The surface of thioredoxin considered here, from an archaeon of the TACK group, sets a mixed chemical problem. Much of it is greasy, built from aliphatic and aromatic side chains on strands and a neighbouring loop, and this favours burying nonpolar groups. Yet an acidic side chain sits among them, and stretches of backbone still offer hydrogen bonds. A binder must cover the grease without neglecting the polar groups. The binder is a nanobody, which meets its target mainly through three loops, CDR1, CDR2 and CDR3.

Structures and binding effects alike were computed, the effects being predicted from model-built interfaces; nothing was measured.

Target, thioredoxin: MNGMTDIIELDESSFKKFVNRKTHSLVYFWAPWCNPCKHMTPIVEKISKKYGERISIGKVDVSTNPEIASKYFIAAVPTFILFKEGTILEVLVGAVAERRLESMIKGFITEEEEEEFSI

Starting nanobody: DVQLVESGGGLVQPGGSLRLSCAASGRPVSYIPMGWFRQAPGKAREFVVAIRFADRTYDAVSLEGRFTISRDNAKNTVYLQINSLRPEDTAVYYCASLPGITSDKGTEESDYAYWGQGTLVTVSS

Folding the sequences together gives this model.
Amino acid sequence: MNGMTDIIELDESSFKKFVNRKTHSLVYFWAPWCNPCKHMTPIVEKISKKYGERISIGKVDVSTNPEIASKYFIAAVPTFILFKEGTILEVLVGAVAERRLESMIKGFITEEEEEEFSI
Amino acid sequence: DVQLVESGGGLVQPGGSLRLSCAASGRPVSYIPMGWFRQAPGKAREFVVAIRFADRTYDAVSLEGRFTISRDNAKNTVYLQINSLRPEDTAVYYCASLPGITSDKGTEESDYAYWGQGTLVTVSS
């Protein structure tokens, strides 16, 4: 169970497939030198444990993946980008409250479930 | 390097329409927020309209929806459609870009890092 709900560490070899999923993918951009990330990483882990089977959650260390960060012009960390099929649906920049991140995720999970059951 | 080049300005009659273009290089308009500002003679530069990811747009309420932003990702170009032109719309119009991906709406001049040279729109009185 931990492997299914763990935040997936992304690099150039795995990033493109991850964000092009047909379901929602949340990417957490962070860095080891980022003090606000020290507060956010545990929150993201908690969210991943709770929602990881319904939304894919990954992280990108911008210090070791500068080309990914450059491609999306990441100007600050932490940054959260929600993708679906390669399209950016939502962006949160900076440390955010757990409730705000959870509300965003729940809103998109609900929308996805309604679409999946529509024929 | 980032360059923004506006075009399409000129002299128009009241009630007319005009489309301005902003050709961008050095960054994709598809997900970096872009905006239009204008500066009338003797006045501060003011926000007109912005576009963000997922085609979300924000416009200045005082402009009554007469200004519409759009983009063509293949040409890396942003457009400003100006309808029902008034003499008060006479201004230099500037295209601008935020420094990177952001959660900001992009309605404040201070949010923008890159600016074009401007294109003059004159509405006859």
């Amino acid at each position: 169970m931990n492997g299914m709900t763990d935040i997936i560490e992304l690099d150039e070899s795995s990033f493109k497939k991850f964000v092009n999923r047909k379901t929602h993918s949340l990417v957490y951009f962070w860095a080891p030198w980022c003090n606000p990330c020290k507060h956010m990483t545990p929150i993201v882990e908690k969210i991943s444990k709770k929602y990881g089977e319904r939304i894919s959650i990954g992280k990108v260390d911008v210090s070791t993946n500068p080309e990914i960060a450059s491609k999306y012009f990441i100007a600050a960390v932490p940054t959260f980008i929600l993708f679906k099929e390669g399209t950016i649906l939502e962006v949160l920049v900076g440390a955010v409250a757990e409730r705000r991140l959870e509300s965003m995720i729940k809103g998109f999970i609900t929308e996805e479930e309604e679409e999946e059951f529509s024929i | 390097d980032v360059q923004l080049v506006e075009s399409g300005g000129g002299l128009v009659q009241p009630g007319g329409s005009l489309r301005l273009s902003c050709a961008a290089s050095g960054r994709p308009v598809s997900y970096i927020p872009m905006g239009w500002f204008r500066q009338a003679p003797g006045k501060a530069r003011e926000f007109v309209v912005a576009i963000r990811f997922a085609d979300r747009t924000y416009d200045a309420v005082s402009l009554e929806g007469r200004f519409t932003i759009s983009r063509d990702n293949a040409k890396n170009t942003v457009y400003l459609q100006i309808n029902s032109l008034r003499p008060e719309d006479t201004a230099v119009y500037y295209c601008a870009s935020l420094p990177g991906i952001t959660s900001d709406k992009g309605t404040e001049e201070s949010d923008y890092a890159y600016w074009g040279q401007g294109t003059l729109v004159t509405v006859s009185s």

Residues are numbered sequentially along each chain as shown. In the starting model, the binder's Arg27, Pro28 and Ile32 in CDR1 lay against the target's Phe73. Tyr31 covered Tyr72 and Ile88, and its side chain hydrogen-bonded to the backbone of Lys71. In CDR2, Phe53 spanned Ile88 to Val91, while Arg56 paired with Glu90 and hydrogen-bonded to the backbone of Leu89. In CDR3, Ile101 shared a backbone-to-backbone hydrogen bond with Phe73 and reached Ile74, Ile81 and Val91.

Each step below changed the parent sequence, meaning the best design so far.

### Step 1: Ala54→Arg

Ala54, in CDR2, made only slight contact with the target's Ile88. The change put a long, positively charged side chain in place of a methyl group. The variant was predicted to bind more weakly than the parent sequence, which stayed as it was. The model gave no trustworthy placement for Arg54, so its new contacts cannot be described. Arginine's bulk and charge may have suited this snug, nonpolar spot poorly.

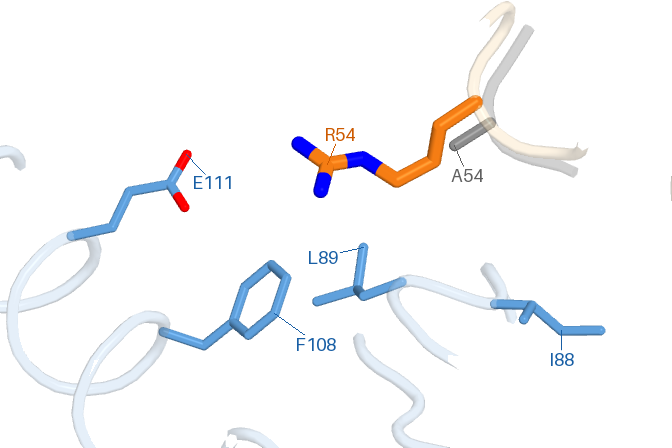
Ala54→Arg near the target's Ile88, Leu89, Phe108 and Glu111, with the old side chain in gray, the new one in orange and the target's residues in blue. Each close-up shows one of several predicted models, with close polar atoms joined by dashes; a bond that most other predictions lack is treated as absent in the text.

### Step 2: Tyr31→His + Phe53→Ile + Thr102→Ile

Three changes came together. Tyr31 held the Lys71 backbone and covered Tyr72 and Ile88; Phe53 lay across Ile88, Leu89, Glu90 and Val91; Thr102, in CDR3, lightly met Val91 and Val93. The modelled interface deteriorated severely, and all three changes were dropped. No reliable pose remained from which to read new contacts. One possible factor is the loss of two broad aromatic rings, but the step cannot say which change did the harm.

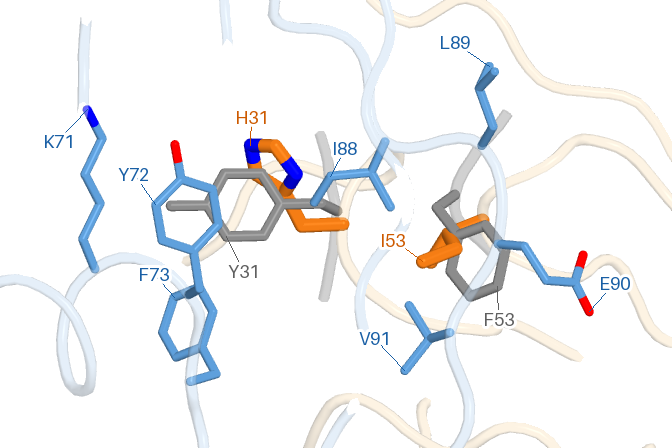
Tyr31→His and Phe53→Ile, with the target's Lys71, Tyr72, Phe73, Ile88, Leu89, Glu90 and Val91.

### Step 3: Gly100→Val

Gly100, in CDR3, has no side chain and only brushed the target's Phe73. Valine adds a compact, branched, nonpolar group. This change was predicted to stabilize the complex by a wide margin, and Val100 entered the parent sequence. The new side chain settled against Ala75, and Ala54 in CDR2 gained contact with Leu89. The likely benefit is extra nonpolar burial where glycine had offered none.

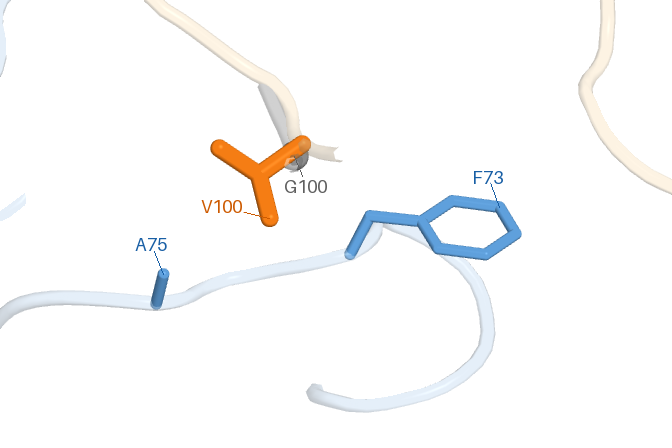
Gly100→Val beside the target's Phe73 and Ala75.

### Step 4: Glu109→Pro

Glu109 sits late in CDR3 and had no lasting contact with the target. Proline removes its charge and stiffens the backbone. The complex was predicted to be destabilized, so Glu109 stayed. Pro109 did not touch the target either, so contacts do not explain the result; an altered loop shape is a reasonable suspicion.

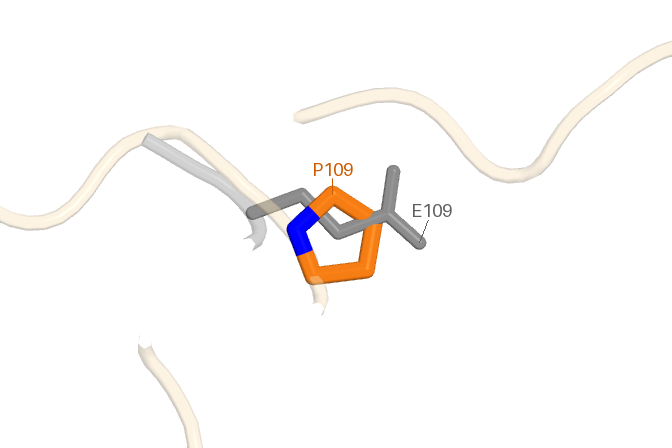
Glu109→Pro, with no target residue close enough to be drawn.

### Step 5: Ile32→Leu + Phe53→Tyr + Leu98→Val

In the parent sequence, Ile32 lay on the target's Phe73, and Phe53 covered Ile88, Leu89, Glu90 and Val91. Leu98, in CDR3, had no steady contact. All three replacements were conservative, the largest difference being the hydroxyl that tyrosine adds. Together they were predicted to bind more tightly, and all three were carried forward.

Leu32 and Tyr53 kept the contacts of the residues they replaced, and Val98 still made none. The differences lay elsewhere: Arg52 formed a salt bridge with Glu90, while Tyr31 gave up its hydrogen bond to the Lys71 backbone and its contact with Ile88, leaning instead on Lys71 and Phe73 as well as Tyr72. The new charge pairing may have helped, but the gain cannot be assigned to any one change.

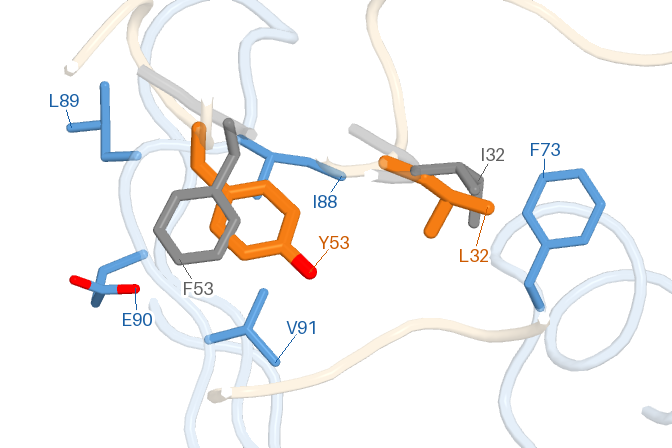
Ile32→Leu and Phe53→Tyr, with the target's Phe73, Ile88, Leu89, Glu90 and Val91.

### Step 6: Tyr31→Ile

Tyr31, in CDR1, now rested on the target's Lys71, Tyr72 and Phe73, without its earlier hydrogen bond. Isoleucine is smaller, with neither ring nor hydroxyl. The modelled interface improved, and Ile31 joined the parent sequence. It touched Tyr72 and Ile88, a fully nonpolar side chain against largely nonpolar neighbours, which probably suited this spot once the hydrogen bond was gone.

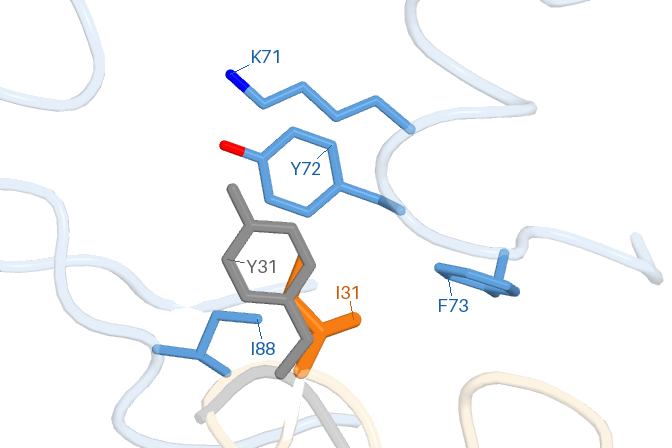
Tyr31→Ile, with the target's Lys71, Tyr72, Phe73 and Ile88.

### Step 7: Arg56→Lys + Pro99→Ala + Lys105→Phe

Arg56 paired with the target's Glu90 and hydrogen-bonded to the backbone of Leu89. Pro99 merely skimmed Phe73, and Lys105 had no steady contact; both are in CDR3. The predicted binding was essentially unchanged, and the parent sequence was retained.

Lys56 lost both of arginine's interactions and only grazed Phe108. Ala99 and Phe105 behaved much like their predecessors. Elsewhere, Tyr53 gained contact with Glu90, and the side chain of Ser103 hydrogen-bonded to the backbone of Val93. These gains may have offset the losses, though the combination leaves each change's share unknown.

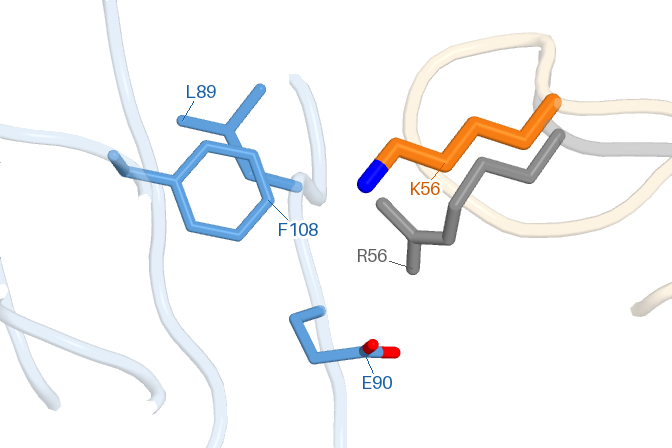
Arg56→Lys, with the target's Leu89, Glu90 and Phe108.

### Step 8: Pro99→Ala + Lys105→Phe + Glu108→Arg

This step changed three CDR3 residues: Pro99, with its faint contact to the target's Phe73, and Lys105 and Glu108, with no steady contact at all. The modelled interface neither improved nor deteriorated noticeably, and the parent sequence stood. The replacements touched no more of the target than before, although Tyr53 again met Glu90. Little contact at these positions probably means little leverage.

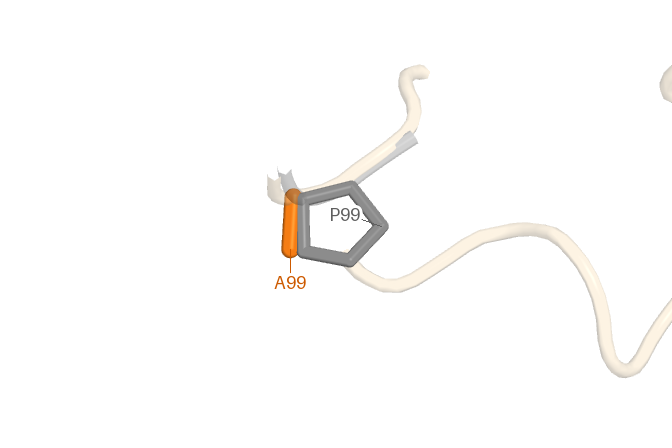
Pro99→Ala, with no target residue close enough to be drawn.

### Step 9: Asp55→Gly

Asp55 lies in CDR2 between Ala54 and Arg56, and had no steady contact of its own. Glycine removes its charged side chain and frees the backbone. The change was predicted to destabilize the complex drastically, and Asp55 was kept. No dependable pose emerged, and the old contacts do not account for so large a loss. Glycine's flexibility may have disturbed the loop that positions its neighbours.

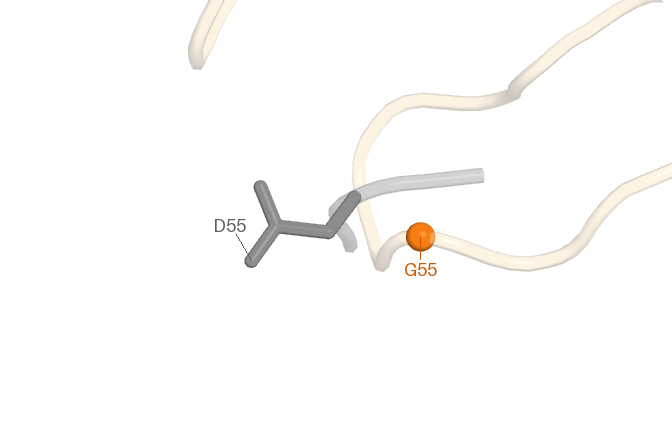
Asp55→Gly, with no target residue close enough to be drawn.

### Step 10: Glu108→Arg

Here the Glu108 change was made alone, reversing a charge at a CDR3 position without steady target contact. Predicted binding stayed level with that of the parent sequence, which was left unaltered. Arg108 found no lasting partner on the target, so the reversed charge probably had little nearby to act on.

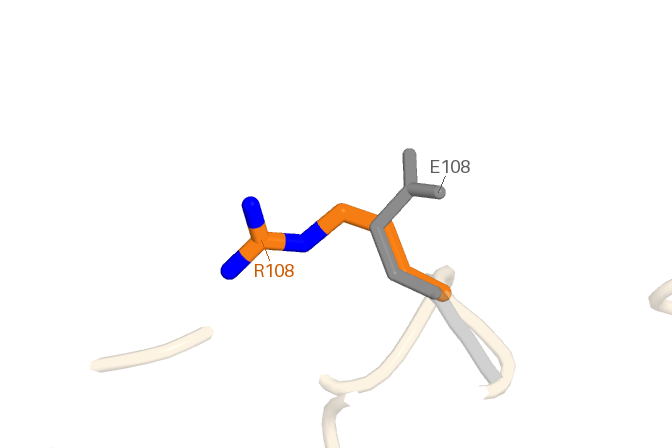
Glu108→Arg, with no target residue close enough to be drawn.

### Step 11: Arg56→Lys

This change, too, was now made alone. Arg56 paired with the target's Glu90 and hydrogen-bonded to the backbone of Leu89; lysine keeps the positive charge but has a different, smaller polar end group. The variant was predicted to bind far more weakly, and Arg56 remained. Its pose could not be trusted, so no new contacts can be read. Charge alone was apparently not enough here. Why the same change was tolerated in step 7, alongside two others, is not settled by the contacts.

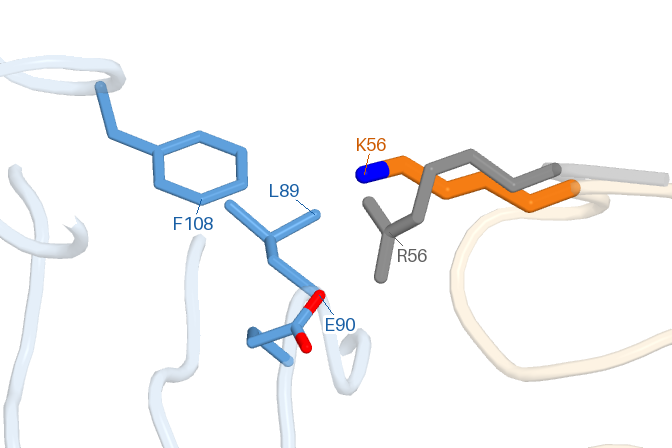
Arg56→Lys as a single change, with the target's Leu89, Glu90 and Phe108.

### Step 12: Gly26→Val + Leu32→Val + Arg52→His

Gly26, in CDR1, lightly met the target's Phe73; Leu32 lay against the same ring; Arg52, in CDR2, formed a salt bridge with Glu90. The modelled interface deteriorated, and none of the changes was kept. Val32 still covered Phe73, but Val26 and His52 had no steady contact. Ile31 moved from Ile88 towards Phe73, and Ser103 lost Leu92. The missing salt bridge is a plausible contributor, not an isolated cause.

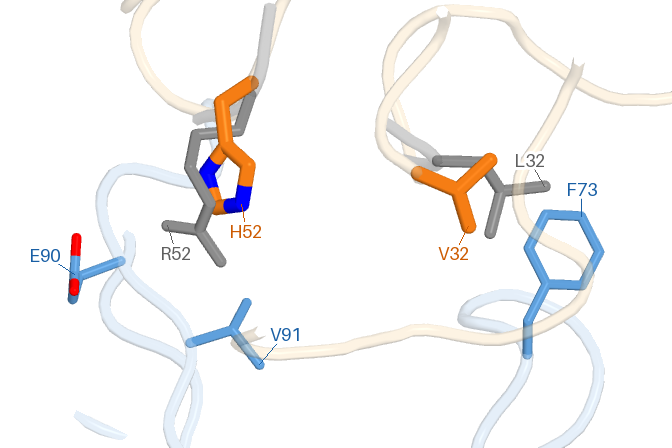
Leu32→Val and Arg52→His, with the target's Phe73, Glu90 and Val91.

### Step 13: Tyr53→Trp + Ile101→Gly + Ser103→Leu

Tyr53 covered the target's Ile88, Leu89 and Val91. Ile101 shared its backbone hydrogen bond with Phe73 and filled the space among Phe73, Ile74, Ile81 and Val91, while Ser103 rested on Leu92. The complex was predicted to be strongly destabilized, and the parent sequence continued unchanged. No credible pose was left to inspect. Removing the whole side chain of Ile101 probably cost nonpolar burial, though the other two changes may share the blame.

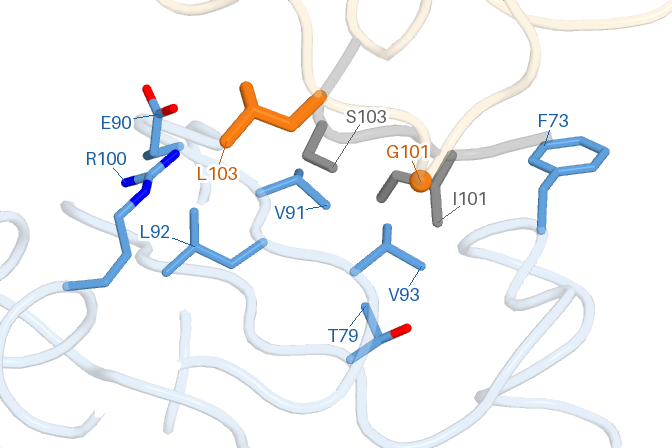
Ile101→Gly and Ser103→Leu, with the target's Phe73, Thr79, Glu90, Val91, Leu92, Val93 and Arg100.

### Step 14: Ile101→Pro

Ile101 was then changed alone, from the same central CDR3 position and the same contacts. Proline is nonpolar too, but its backbone is rigid and lacks an N–H group. Binding was predicted to be much weaker, and Ile101 stayed. Pro101 only skimmed the target's Val91 and Val93, the backbone hydrogen bond to Phe73 was gone, and Ser103 lost Leu92. Proline's backbone was probably incompatible with the original pairing.

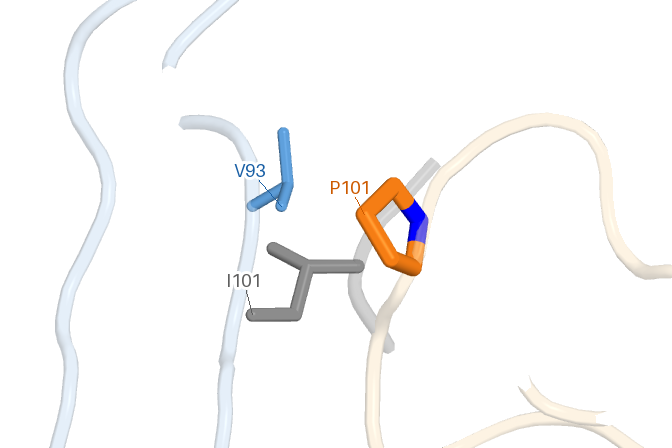
Ile101→Pro, with the old binder laid onto the new pose and the target's Val93 drawn.

### Step 15: Arg56→Tyr

Arg56 still held the target's Glu90 and the Leu89 backbone. Tyrosine offers an aromatic ring and a hydroxyl but no positive charge. The modelled interface deteriorated greatly, and the change was rejected. No reliable contacts could be assigned to Tyr56. Without a positive charge, it could not replace the salt bridge to Glu90.

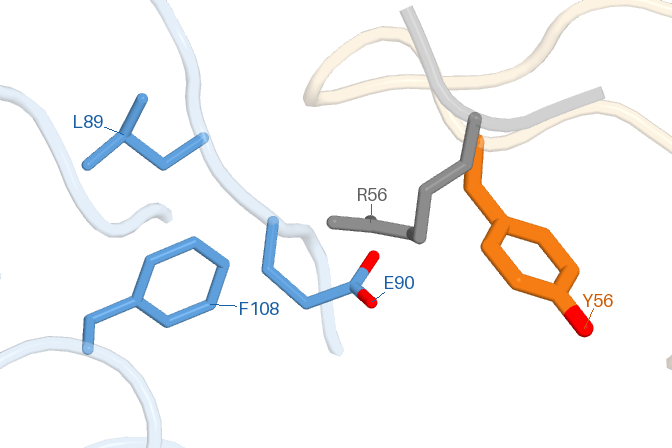
Arg56→Tyr, with the variant laid onto the earlier design's pose and the target's Leu89, Glu90 and Phe108 drawn.

### The best design

The overall best was the parent sequence established in step 6. It carries Tyr31→Ile, Ile32→Leu, Phe53→Tyr, Leu98→Val and Gly100→Val, and is predicted to bind far more tightly than the starting nanobody.

Best nanobody: DVQLVESGGGLVQPGGSLRLSCAASGRPVSILPMGWFRQAPGKAREFVVAIRYADRTYDAVSLEGRFTISRDNAKNTVYLQINSLRPEDTAVYYCASVPVITSDKGTEESDYAYWGQGTLVTVSS

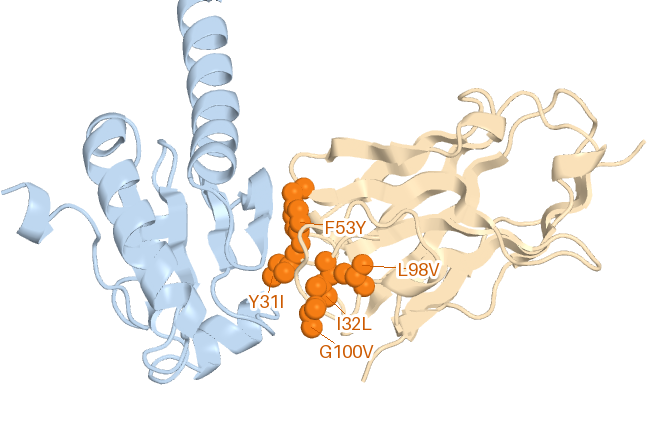
The whole final complex, with the target in pale blue, the binder in pale orange and the side chains that differ from the start as orange spheres.

### What this target wants from a binder

The predictions favour nonpolar side chains around the target's Phe73. Binder position 100 gained most clearly from a compact aliphatic group against Ala75. Position 101 favours isoleucine, which combines burial with a backbone hydrogen bond; proline there is best avoided, and glycine looks risky, though it was tried only in company. In CDR1, isoleucine suits position 31, and an aliphatic residue at 32 keeps contact with Phe73, although its own effect was never isolated.

CDR2 must serve both grease and charge. Arginine is strongly favoured at 56, where it meets Glu90 and the Leu89 backbone; tyrosine failed there in the predictions, as did lysine alone. Arginine at 52 may add a second pairing with Glu90. Position 53 seems to suit a tyrosine lying over Ile88, Leu89 and Val91, but every change there came with others. Position 54 favours a small residue over arginine.

Residues without target contact still deserve care: glycine at 55 and proline at 109 were both predicted to hurt, perhaps through loop shape. Position 108, by contrast, tolerated a reversed charge, but offered no gain. The predictions therefore favour filling nonpolar gaps with compact groups, keeping arginine opposite Glu90, and preserving the loops that hold both in place.